Scientist: The target is a DUF3310 domain-containing protein from Hyphomicrobiales. The site combines a helix near its N terminus with a later stretch of loop and helix, and the binder is a nanobody.

Target sequence: MSNLRRDLMFQVFLHVNRELTDFQRAMLKKIVGPDATPETIRDAVVRIGQQIKLLSDAGWKPNREPGDQVLKPNHYDRLPMEPTYFLVESGGYHWCIENAFKYLCRFPWKNGIEDLGKSSRNLLMYQAYVAGDPSWSR

Starting nanobody: QVQLQESGGGLVQPGGSLRLSCAASGSIVSVILMGWYRQAPGKQREPVAISARDGGSDYAEPVKGRFTISRDNAQNKVYLQMNSLKPEDTAVYYCWLKYRRGSGGSWGQGTQVTVSS

The predicted pose of the binder on its target:
């Protein structure tokens, strides 16, 4: 799959999904943007950790919307272009990058800091994978 | 179930212009994304220009500054103005719509654009 398709679809994703916060946009750019590298992904892990501490110290809570969590999760109602649609149509991302992307997109409206932690863990797994660590999936 | 019909393709010399039109069989007001893809012989279909519901437009790098997407919600139409055409723009151009949730998008039948001397 060409980088041209990914880059255009990511531009569209950021453009149409106006409720993404500045933090979300910055982290998503570091992990799937046209300038994403193993280094920018390592930086994303650091900044997600800083954000977890900041939000935890502030007592911040996610703004969960009512809905059917199993059949029709409403956290995607805030994002007209669903993260899953972007990932499938763009294609070619490692499973850990896809998971990190999804958790970053939903955390303000679903599981909050817990989702940020899951995102960071998937990025760490990806770093281990890229480094050739045979235990990366653990 | 919206049906899409493209028109406006044809043969044009390098440097020329074409305007593609896409007519939808129903309202496009609630469509979140609409745009144009193209498929050259032996290649995968690729996005060219995409218009978001809120009026924003994004372009593939090879066509930036040369192509302009627009939409007319009242007439249920999407347009692609193609200027400064090059031989590498030769492809079948497809109109595409994306609704919220559960849709991978709807496609038209395509219109051939050939840029050749």
């Amino acid at each position: 799959m060409s980088n041209l398709r990914r880059d255009l679809m990511f531009q569209v994703f950021l453009h149409v999904n106006r409720e993404l916060t500045d933090f979300q946009r910055a982290m998503l750019k570091k992990i799937v943007g046209p300038d994403a590298t193993p280094e920018t992904i390592r930086d994303a892990v650091v900044r997600i950790g800083q954000q977890i501490k900041l939000l935890s110290d502030a007592g911040w809570k996610p703004n969960r919307e009512p809905g059917d969590q199993v059949l029709k999760p409403n956290h995607y109602d805030r994002l007209p272009m669903e993260p899953t649609y972007f990932l499938v149509e763009s294609g070619g991302y490692h499973w850990c990058i896809e998971n990190a992307f999804k958790y970053l997109c939903r955390f303000p409206w679903k599981n909050g800091i817990e989702d940020l932690g899951k995102s960071s863990r998937n990025l760490l797994m990806y770093q281990a994978y890229v480094a050739g660590d045979p235990s990366w999936s653990r | 179930q919206v049906q899409l019909q493209e028109s406006g393709g044809g043969l044009v010399q390098p440097g020329g212009s074409l305007r593609l039109s896409c007519a939808a069989s129903g309202s496009i007001v609630s469509v979140i994304l609409m745009g144009w893809y193209r498929q050259a012989p032996g290649k995968q279909r690729e996005p060219v220009a995409i218009s978001a519901r809120d009026g924003g437009s994004d372009y593939a790098e090879p066509v930036k500054g040369r192509f302009t997407i627009s939409r007319d919600n009242a007439q249920n139409k999407v347009y692609l103005q193609m200027n400064s055409l090059k031989p590498e723009d030769t492809a079948v151009y497809y109109c595409w719509l994306k609704y919220r949730r559960g849709s991978g998008g709807s496609w038209g039948q395509g219109t051939q654009v050939t840029v050749s001397s």

Colleague: Every structure and outcome here is computed, and no binding has been measured. Numbering runs sequentially along each chain, with no antibody scheme. Each mutant is compared with the parent sequence, meaning the best design so far.

Scientist: What does p.Ile32Val do in CDR1?

Colleague: Predicted affinity increases, and this mutant becomes the parent sequence. Ile32 rests against the target's Pro80 and Met81, while valine, one carbon smaller, keeps only Pro80. The shorter side chain may fit this loop more comfortably.

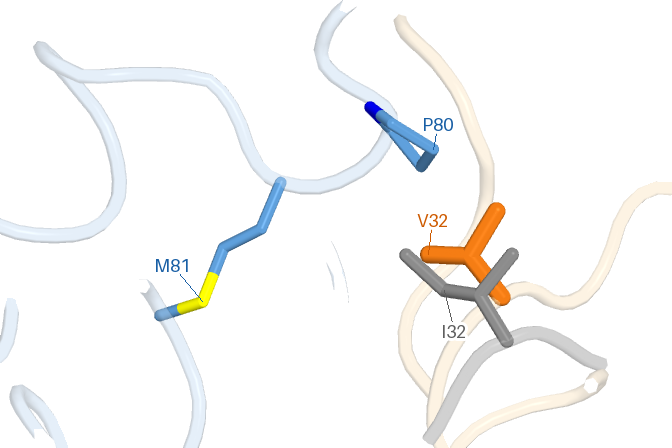
The p.Ile32Val mutation, with the old side chain gray, the new one orange, and target Pro80 and Met81 blue. Throughout, dashed lines are the polar contacts of just the one model drawn; only those that persist from model to model count as bonds in the text.

Scientist: And p.Gly104Val, in CDR3?

Colleague: Predicted binding is much weaker, so glycine stays. Gly104 grazes target Tyr85, whereas valine finds no lasting partner, although binder Ile50 gains contact with target Leu8. The contacts explain little; perhaps the loop needs glycine's backbone freedom.

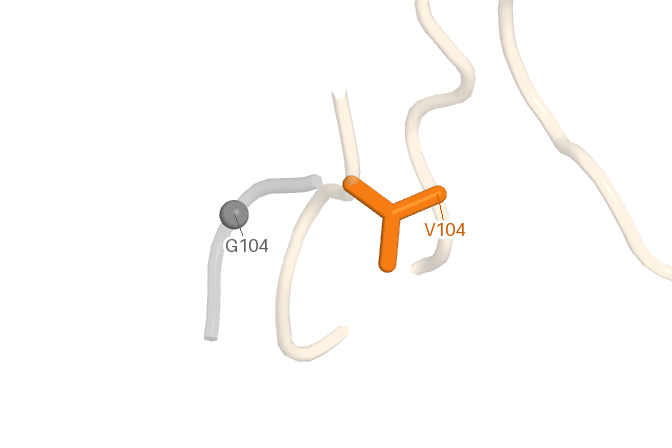
The p.Gly104Val mutation, with the old binder overlaid on the new pose and no target residue near enough to draw.

Scientist: What about p.Arg100Phe/p.Gly104Glu?

Colleague: The pair is expected to hurt badly and is dropped. In the parent sequence, Arg100 hydrogen-bonds to the backbone of target Asp77 and leans on Pro80. The mutant cannot be placed reliably, so its contacts are unknown. Phenylalanine's side chain cannot make that bond, and Gly104 is lost again, so either mutation could be responsible.

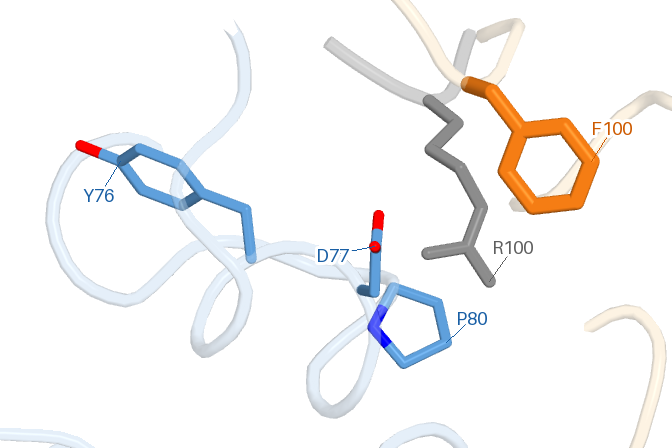
The p.Arg100Phe mutation overlaid on the earlier pose, beside target Tyr76, Asp77 and Pro80.

Scientist: How does p.Asp58Leu/p.Gly105Ser fare?

Colleague: Predicted binding is stronger, and both mutations carry forward. In CDR2, Leu58 gives up aspartate's hydrogen bond to target His15 but still lies against Gln11, Val12 and His15, a partly nonpolar helix face. In CDR3, Ser105 reaches target Tyr85, where glycine had no stable contact. Hydrogen bonds also appear from binder Tyr37, Gly55 and Trp96 to target Glu89, His15 and Tyr85, respectively. Neither mutation can take the credit alone.

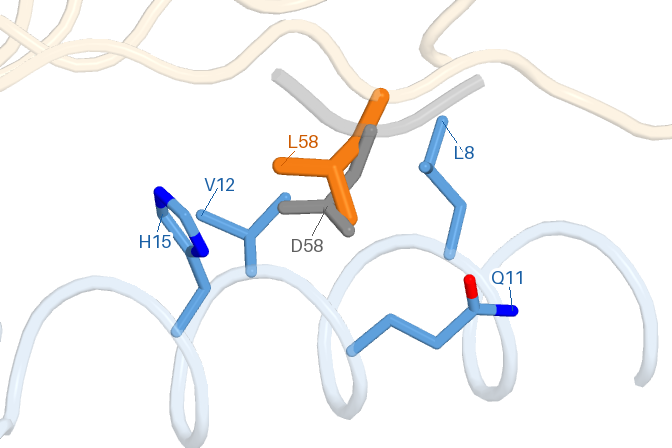
The p.Asp58Leu mutation with target Leu8, Gln11, Val12 and His15.

Scientist: What happens with p.Ser103Gln?

Colleague: Predicted affinity is about unchanged, so serine stays. Neither side chain at this CDR3 position holds on to the target, which probably explains the tolerance.

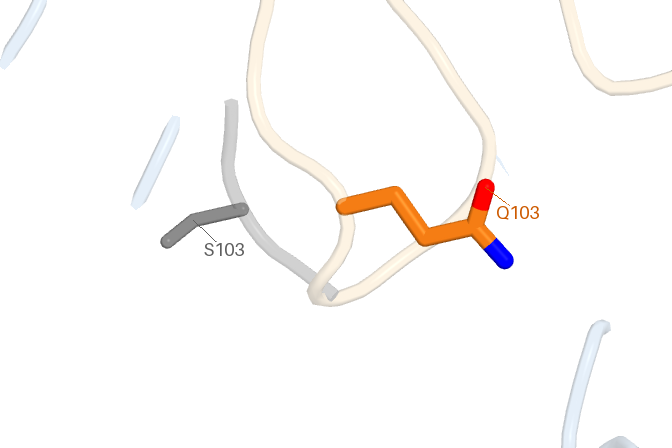
The p.Ser103Gln mutation, with the old binder overlaid on the new pose and no target residue within drawing range.

Scientist: And p.Lys98Phe, also in CDR3?

Colleague: It is predicted to be harmful and is not kept. Lys98 lies along target Tyr85. Phenylalanine keeps that contact and adds Met81, but binder Val32 loses target Pro80, and binder Ile50 loses target Met9. A rigid ring may displace its neighbours where flexible lysine fits between them.

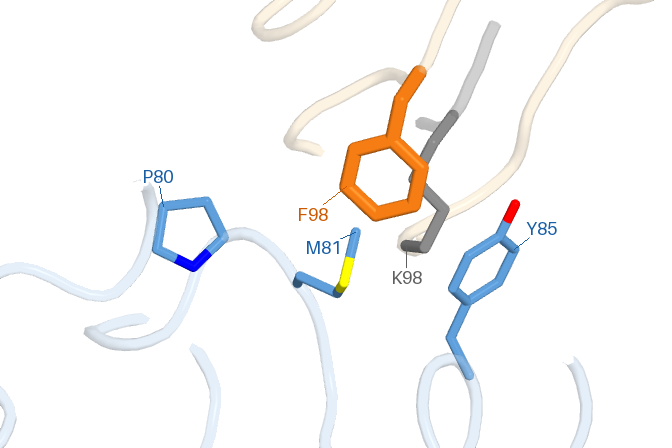
The p.Lys98Phe mutation beside target Pro80, Met81 and Tyr85.

Scientist: What does p.Asp54Leu do in CDR2?

Colleague: Predicted binding is about the same, and the parent sequence stands. Aspartate's salt bridge to target Arg18 gives way to packing and a backbone hydrogen bond with that same arginine, apparently an even trade.

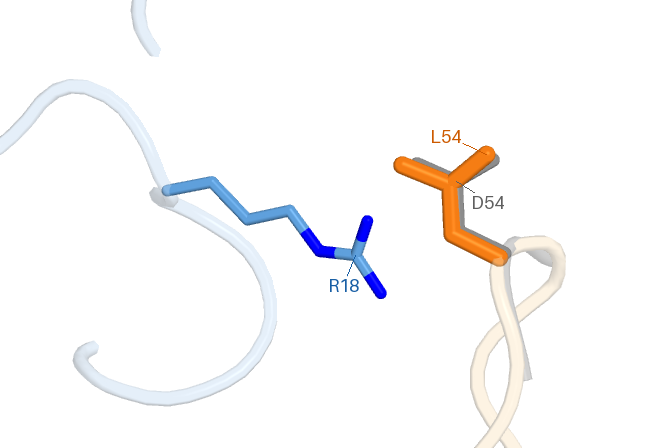
The p.Asp54Leu mutation next to target Arg18.

Scientist: How about p.Arg101Lys?

Colleague: It is predicted to be harmless but brings no gain, so arginine remains. Here Arg101, in CDR3, only brushes target Asp77, and lysine only brushes Glu82. Both keep a positive charge near these acidic residues, which may be enough.

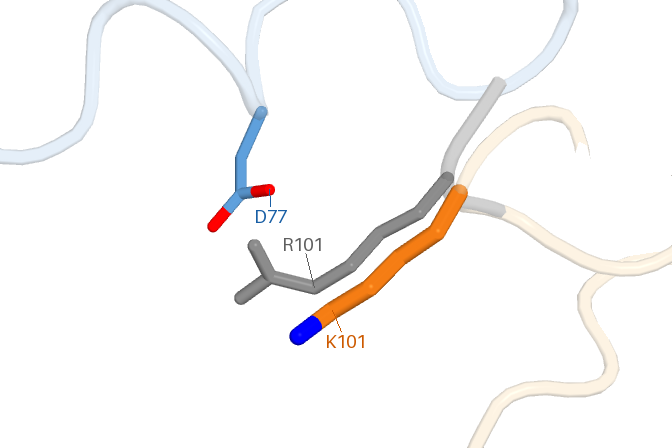
The p.Arg101Lys mutation with target Asp77.

Scientist: What comes of p.Lys98Trp?

Colleague: Predicted affinity decreases sharply, so lysine stays. Tryptophan adds target Pro80 and Met81 to lysine's Tyr85 contact. However, binder Val32 and Ile50 suffer the same losses as with phenylalanine, and binder Tyr37 loses its hydrogen bond to target Glu89. Extra local contact seems to cost the wider fit.

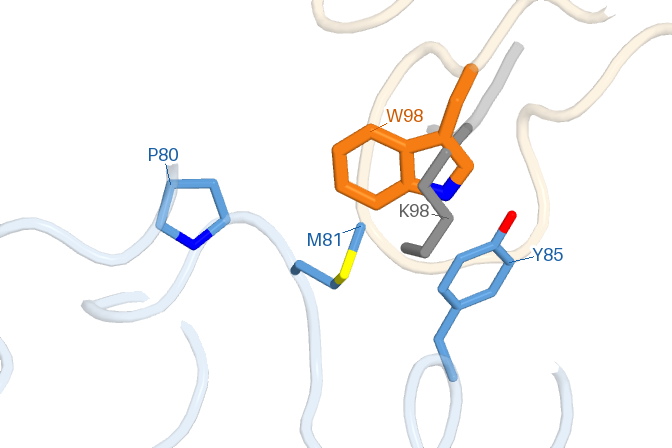
The p.Lys98Trp mutation among target Pro80, Met81 and Tyr85.

Scientist: And p.Val32Gly/p.Lys98Tyr?

Colleague: Predicted binding is far weaker, and neither is retained. Gly32 has no side chain to take over valine's contact with target Pro80. Tyr98 touches target Met81 and Tyr85 and hydrogen-bonds to the Glu82 backbone. Binder Glu46 gains target Arg5, but the Tyr37 bond and Ile50's contact with Met9 vanish again. This resembles the other aromatic replacements of Lys98, though removing valine may contribute.

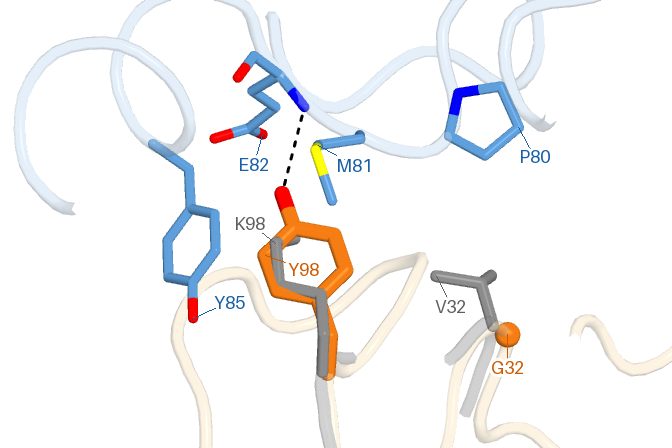
The p.Val32Gly/p.Lys98Tyr mutations with target Pro80, Met81, Glu82 and Tyr85.

Scientist: What about p.Ile50Tyr in CDR2?

Colleague: It is expected to hurt greatly and is discarded. Isoleucine sits against target Met9 and Val12, whereas tyrosine meets Leu8 and Val12. Binder Val32 gains target Val16, but framework residues Tyr37, Pro47 and Pro62 lose target Glu89, Met9 and Leu4, respectively. The larger ring probably shifts how the helix sits on the nanobody.

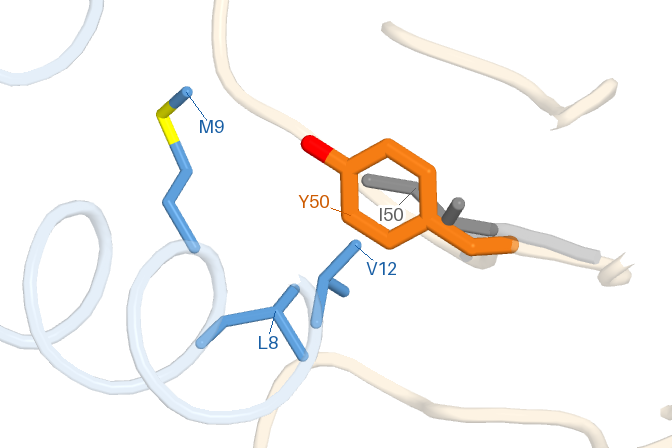
The p.Ile50Tyr mutation beside target Leu8, Met9 and Val12.

Scientist: How does p.Leu58Lys compare?

Colleague: Predicted affinity holds roughly level, so leucine stays. Lysine covers the same target residues, Gln11, Val12 and His15. Its long hydrocarbon stem can plausibly stand in for leucine.

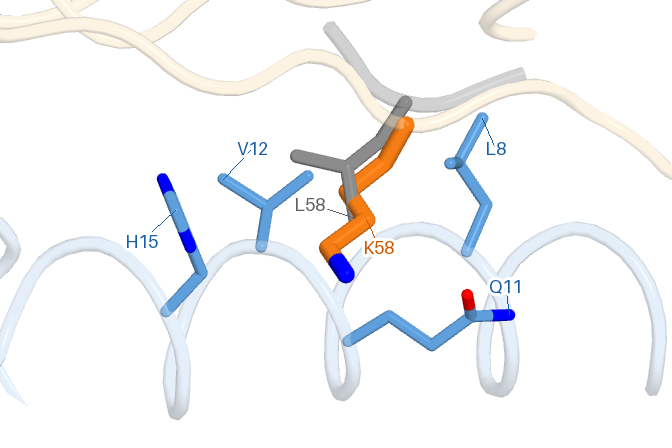
The p.Leu58Lys mutation with target Leu8, Gln11, Val12 and His15.

Scientist: And p.Gly102Thr in CDR3?

Colleague: It is predicted to be neutral and is not adopted. Both residues merely skim target Glu82, and binder Leu33 loses target Val16 without evident cost. This spot appears to accept a branched side chain more readily than position 104.

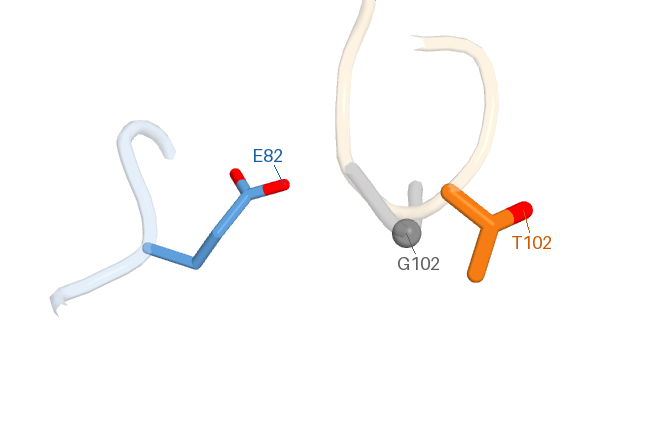
The p.Gly102Thr mutation near target Glu82.

Scientist: What does p.Leu58Val do?

Colleague: Predicted affinity decreases, so the parent sequence stands. Valine keeps leucine's partners and adds target Leu8, but binder Tyr37 and Ile50 lose target Glu89 and Met9. Perhaps the shorter side chain reaches the helix only if the binder shifts.

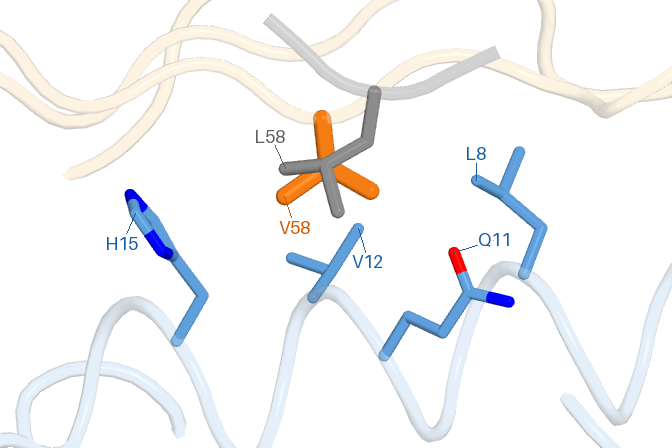
The p.Leu58Val mutation beside target Leu8, Gln11, Val12 and His15.

Scientist: And p.Leu58Glu?

Colleague: Predicted binding is weaker, and it is set aside. Glutamate retains target Gln11 and Val12 but loses His15, while binder Trp96 loses its hydrogen bond to target Tyr85. Since lysine is tolerated, the trouble may be a carboxylate on this patch, more than charge in general.

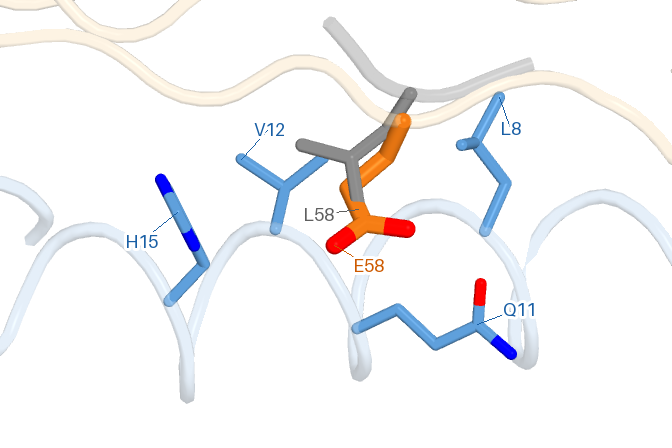
The p.Leu58Glu mutation with target Leu8, Gln11, Val12 and His15.

Scientist: What about p.Leu58Trp?

Colleague: It is predicted to be helpful and joins the parent sequence. The broad indole ring spans target Leu8 as well as Gln11, Val12 and His15. Binder Leu33 trades target Val12 for Pro80 and Met81, binder Gln44 replaces Pro47 against target Arg5, and the Tyr37 bond goes. Valine reaches the same helix residues yet fares worse, so the gain may come from covering them more fully.

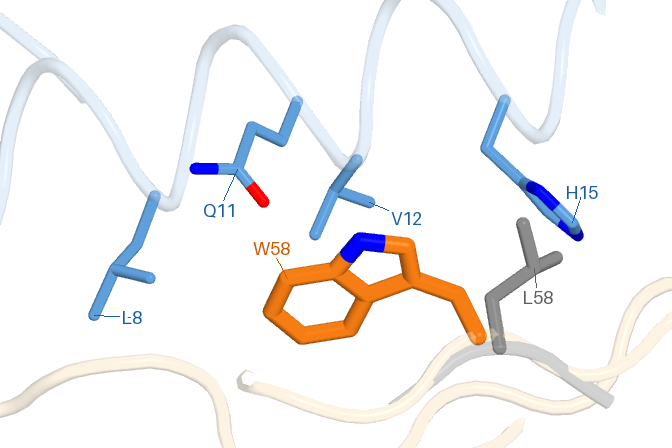
The p.Leu58Trp mutation, with the old binder overlaid on the new pose, beside target Leu8, Gln11, Val12 and His15.

Scientist: How does the neighbouring p.Ser57Ala fare?

Colleague: Predicted binding hardly changes, and serine stays. Ser57 makes a backbone hydrogen bond to target His15, while alanine has only a glancing contact. That bond seems to contribute little.

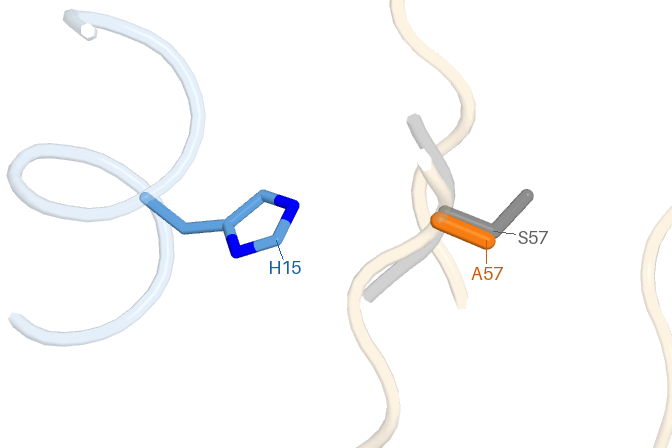
The p.Ser57Ala mutation next to target His15.

Scientist: And p.Leu33Glu/p.Arg101Lys?

Colleague: The pair is predicted to be very harmful and is rejected. In the parent sequence, CDR1's Leu33 nestles against target Val16, Pro80 and Met81, while Arg101 now contacts target Tyr76 and Glu82 and forms a salt bridge with Asp77. The mutant has no dependable modelled arrangement. A charge in leucine's nonpolar surroundings is the likelier cause, because p.Arg101Lys alone is neutral, though in an earlier parent sequence where arginine is less engaged.

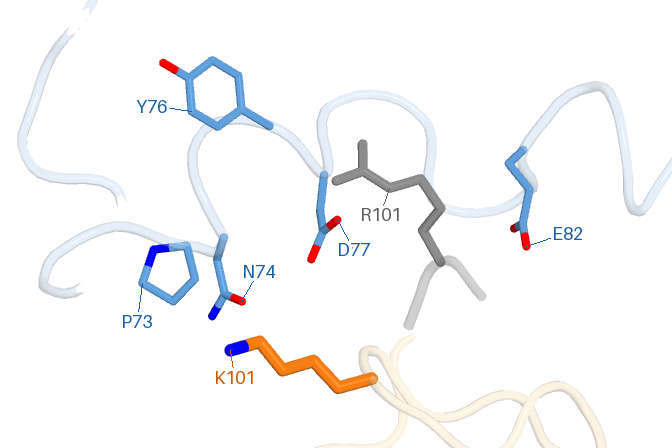
The p.Arg101Lys mutation overlaid on the earlier pose, with target Pro73, Asn74, Tyr76, Asp77 and Glu82.

Scientist: Which design is best overall?

Colleague: The one carrying p.Ile32Val/p.Asp58Trp/p.Gly105Ser. Its predicted binding is far stronger than the starting nanobody's, and its interface is modelled with confidence.

Final nanobody: QVQLQESGGGLVQPGGSLRLSCAASGSIVSVVLMGWYRQAPGKQREPVAISARDGGSWYAEPVKGRFTISRDNAQNKVYLQMNSLKPEDTAVYYCWLKYRRGSGSSWGQGTQVTVSS

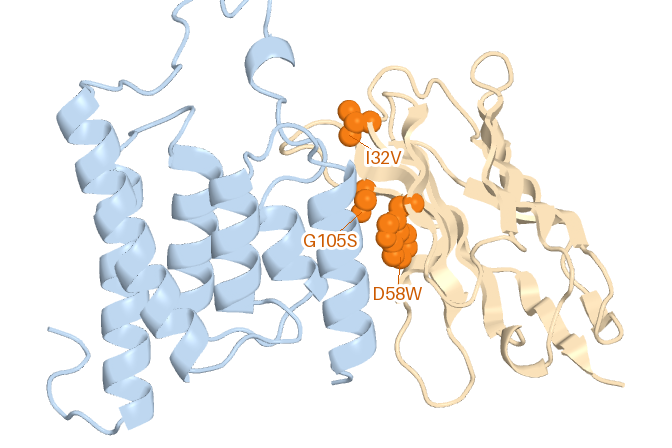
The whole final complex, with the target pale blue, the binder pale orange and side chains that differ from the start as orange spheres.

Scientist: So what does this target want from a binder?

Colleague: Along the target's helix from Leu8 to Val16, the predictions favor nonpolar cover, with a large tryptophan at binder position 58, a compact isoleucine at 50 and framework Pro47 alongside. Around target Pro80 and Met81, they favor the binder's modest aliphatic Val32 and Leu33. The target's acidic Asp77 and Glu82 are met by flexible, positive Lys98, Arg100 and Arg101, while target Tyr85 receives packing and hydrogen bonds from binder Trp96 and Ser105.

On the binder, the predictions disfavor aromatics at 98, tyrosine at 50, valine or glutamate at 58, replacing Gly104, and probably an acid at 33. Positions 54, 57, 102 and 103 tolerate the substitutions tried. Added contact at one position is not enough to raise predicted affinity; the side chain also has to suit the fit of the whole interface.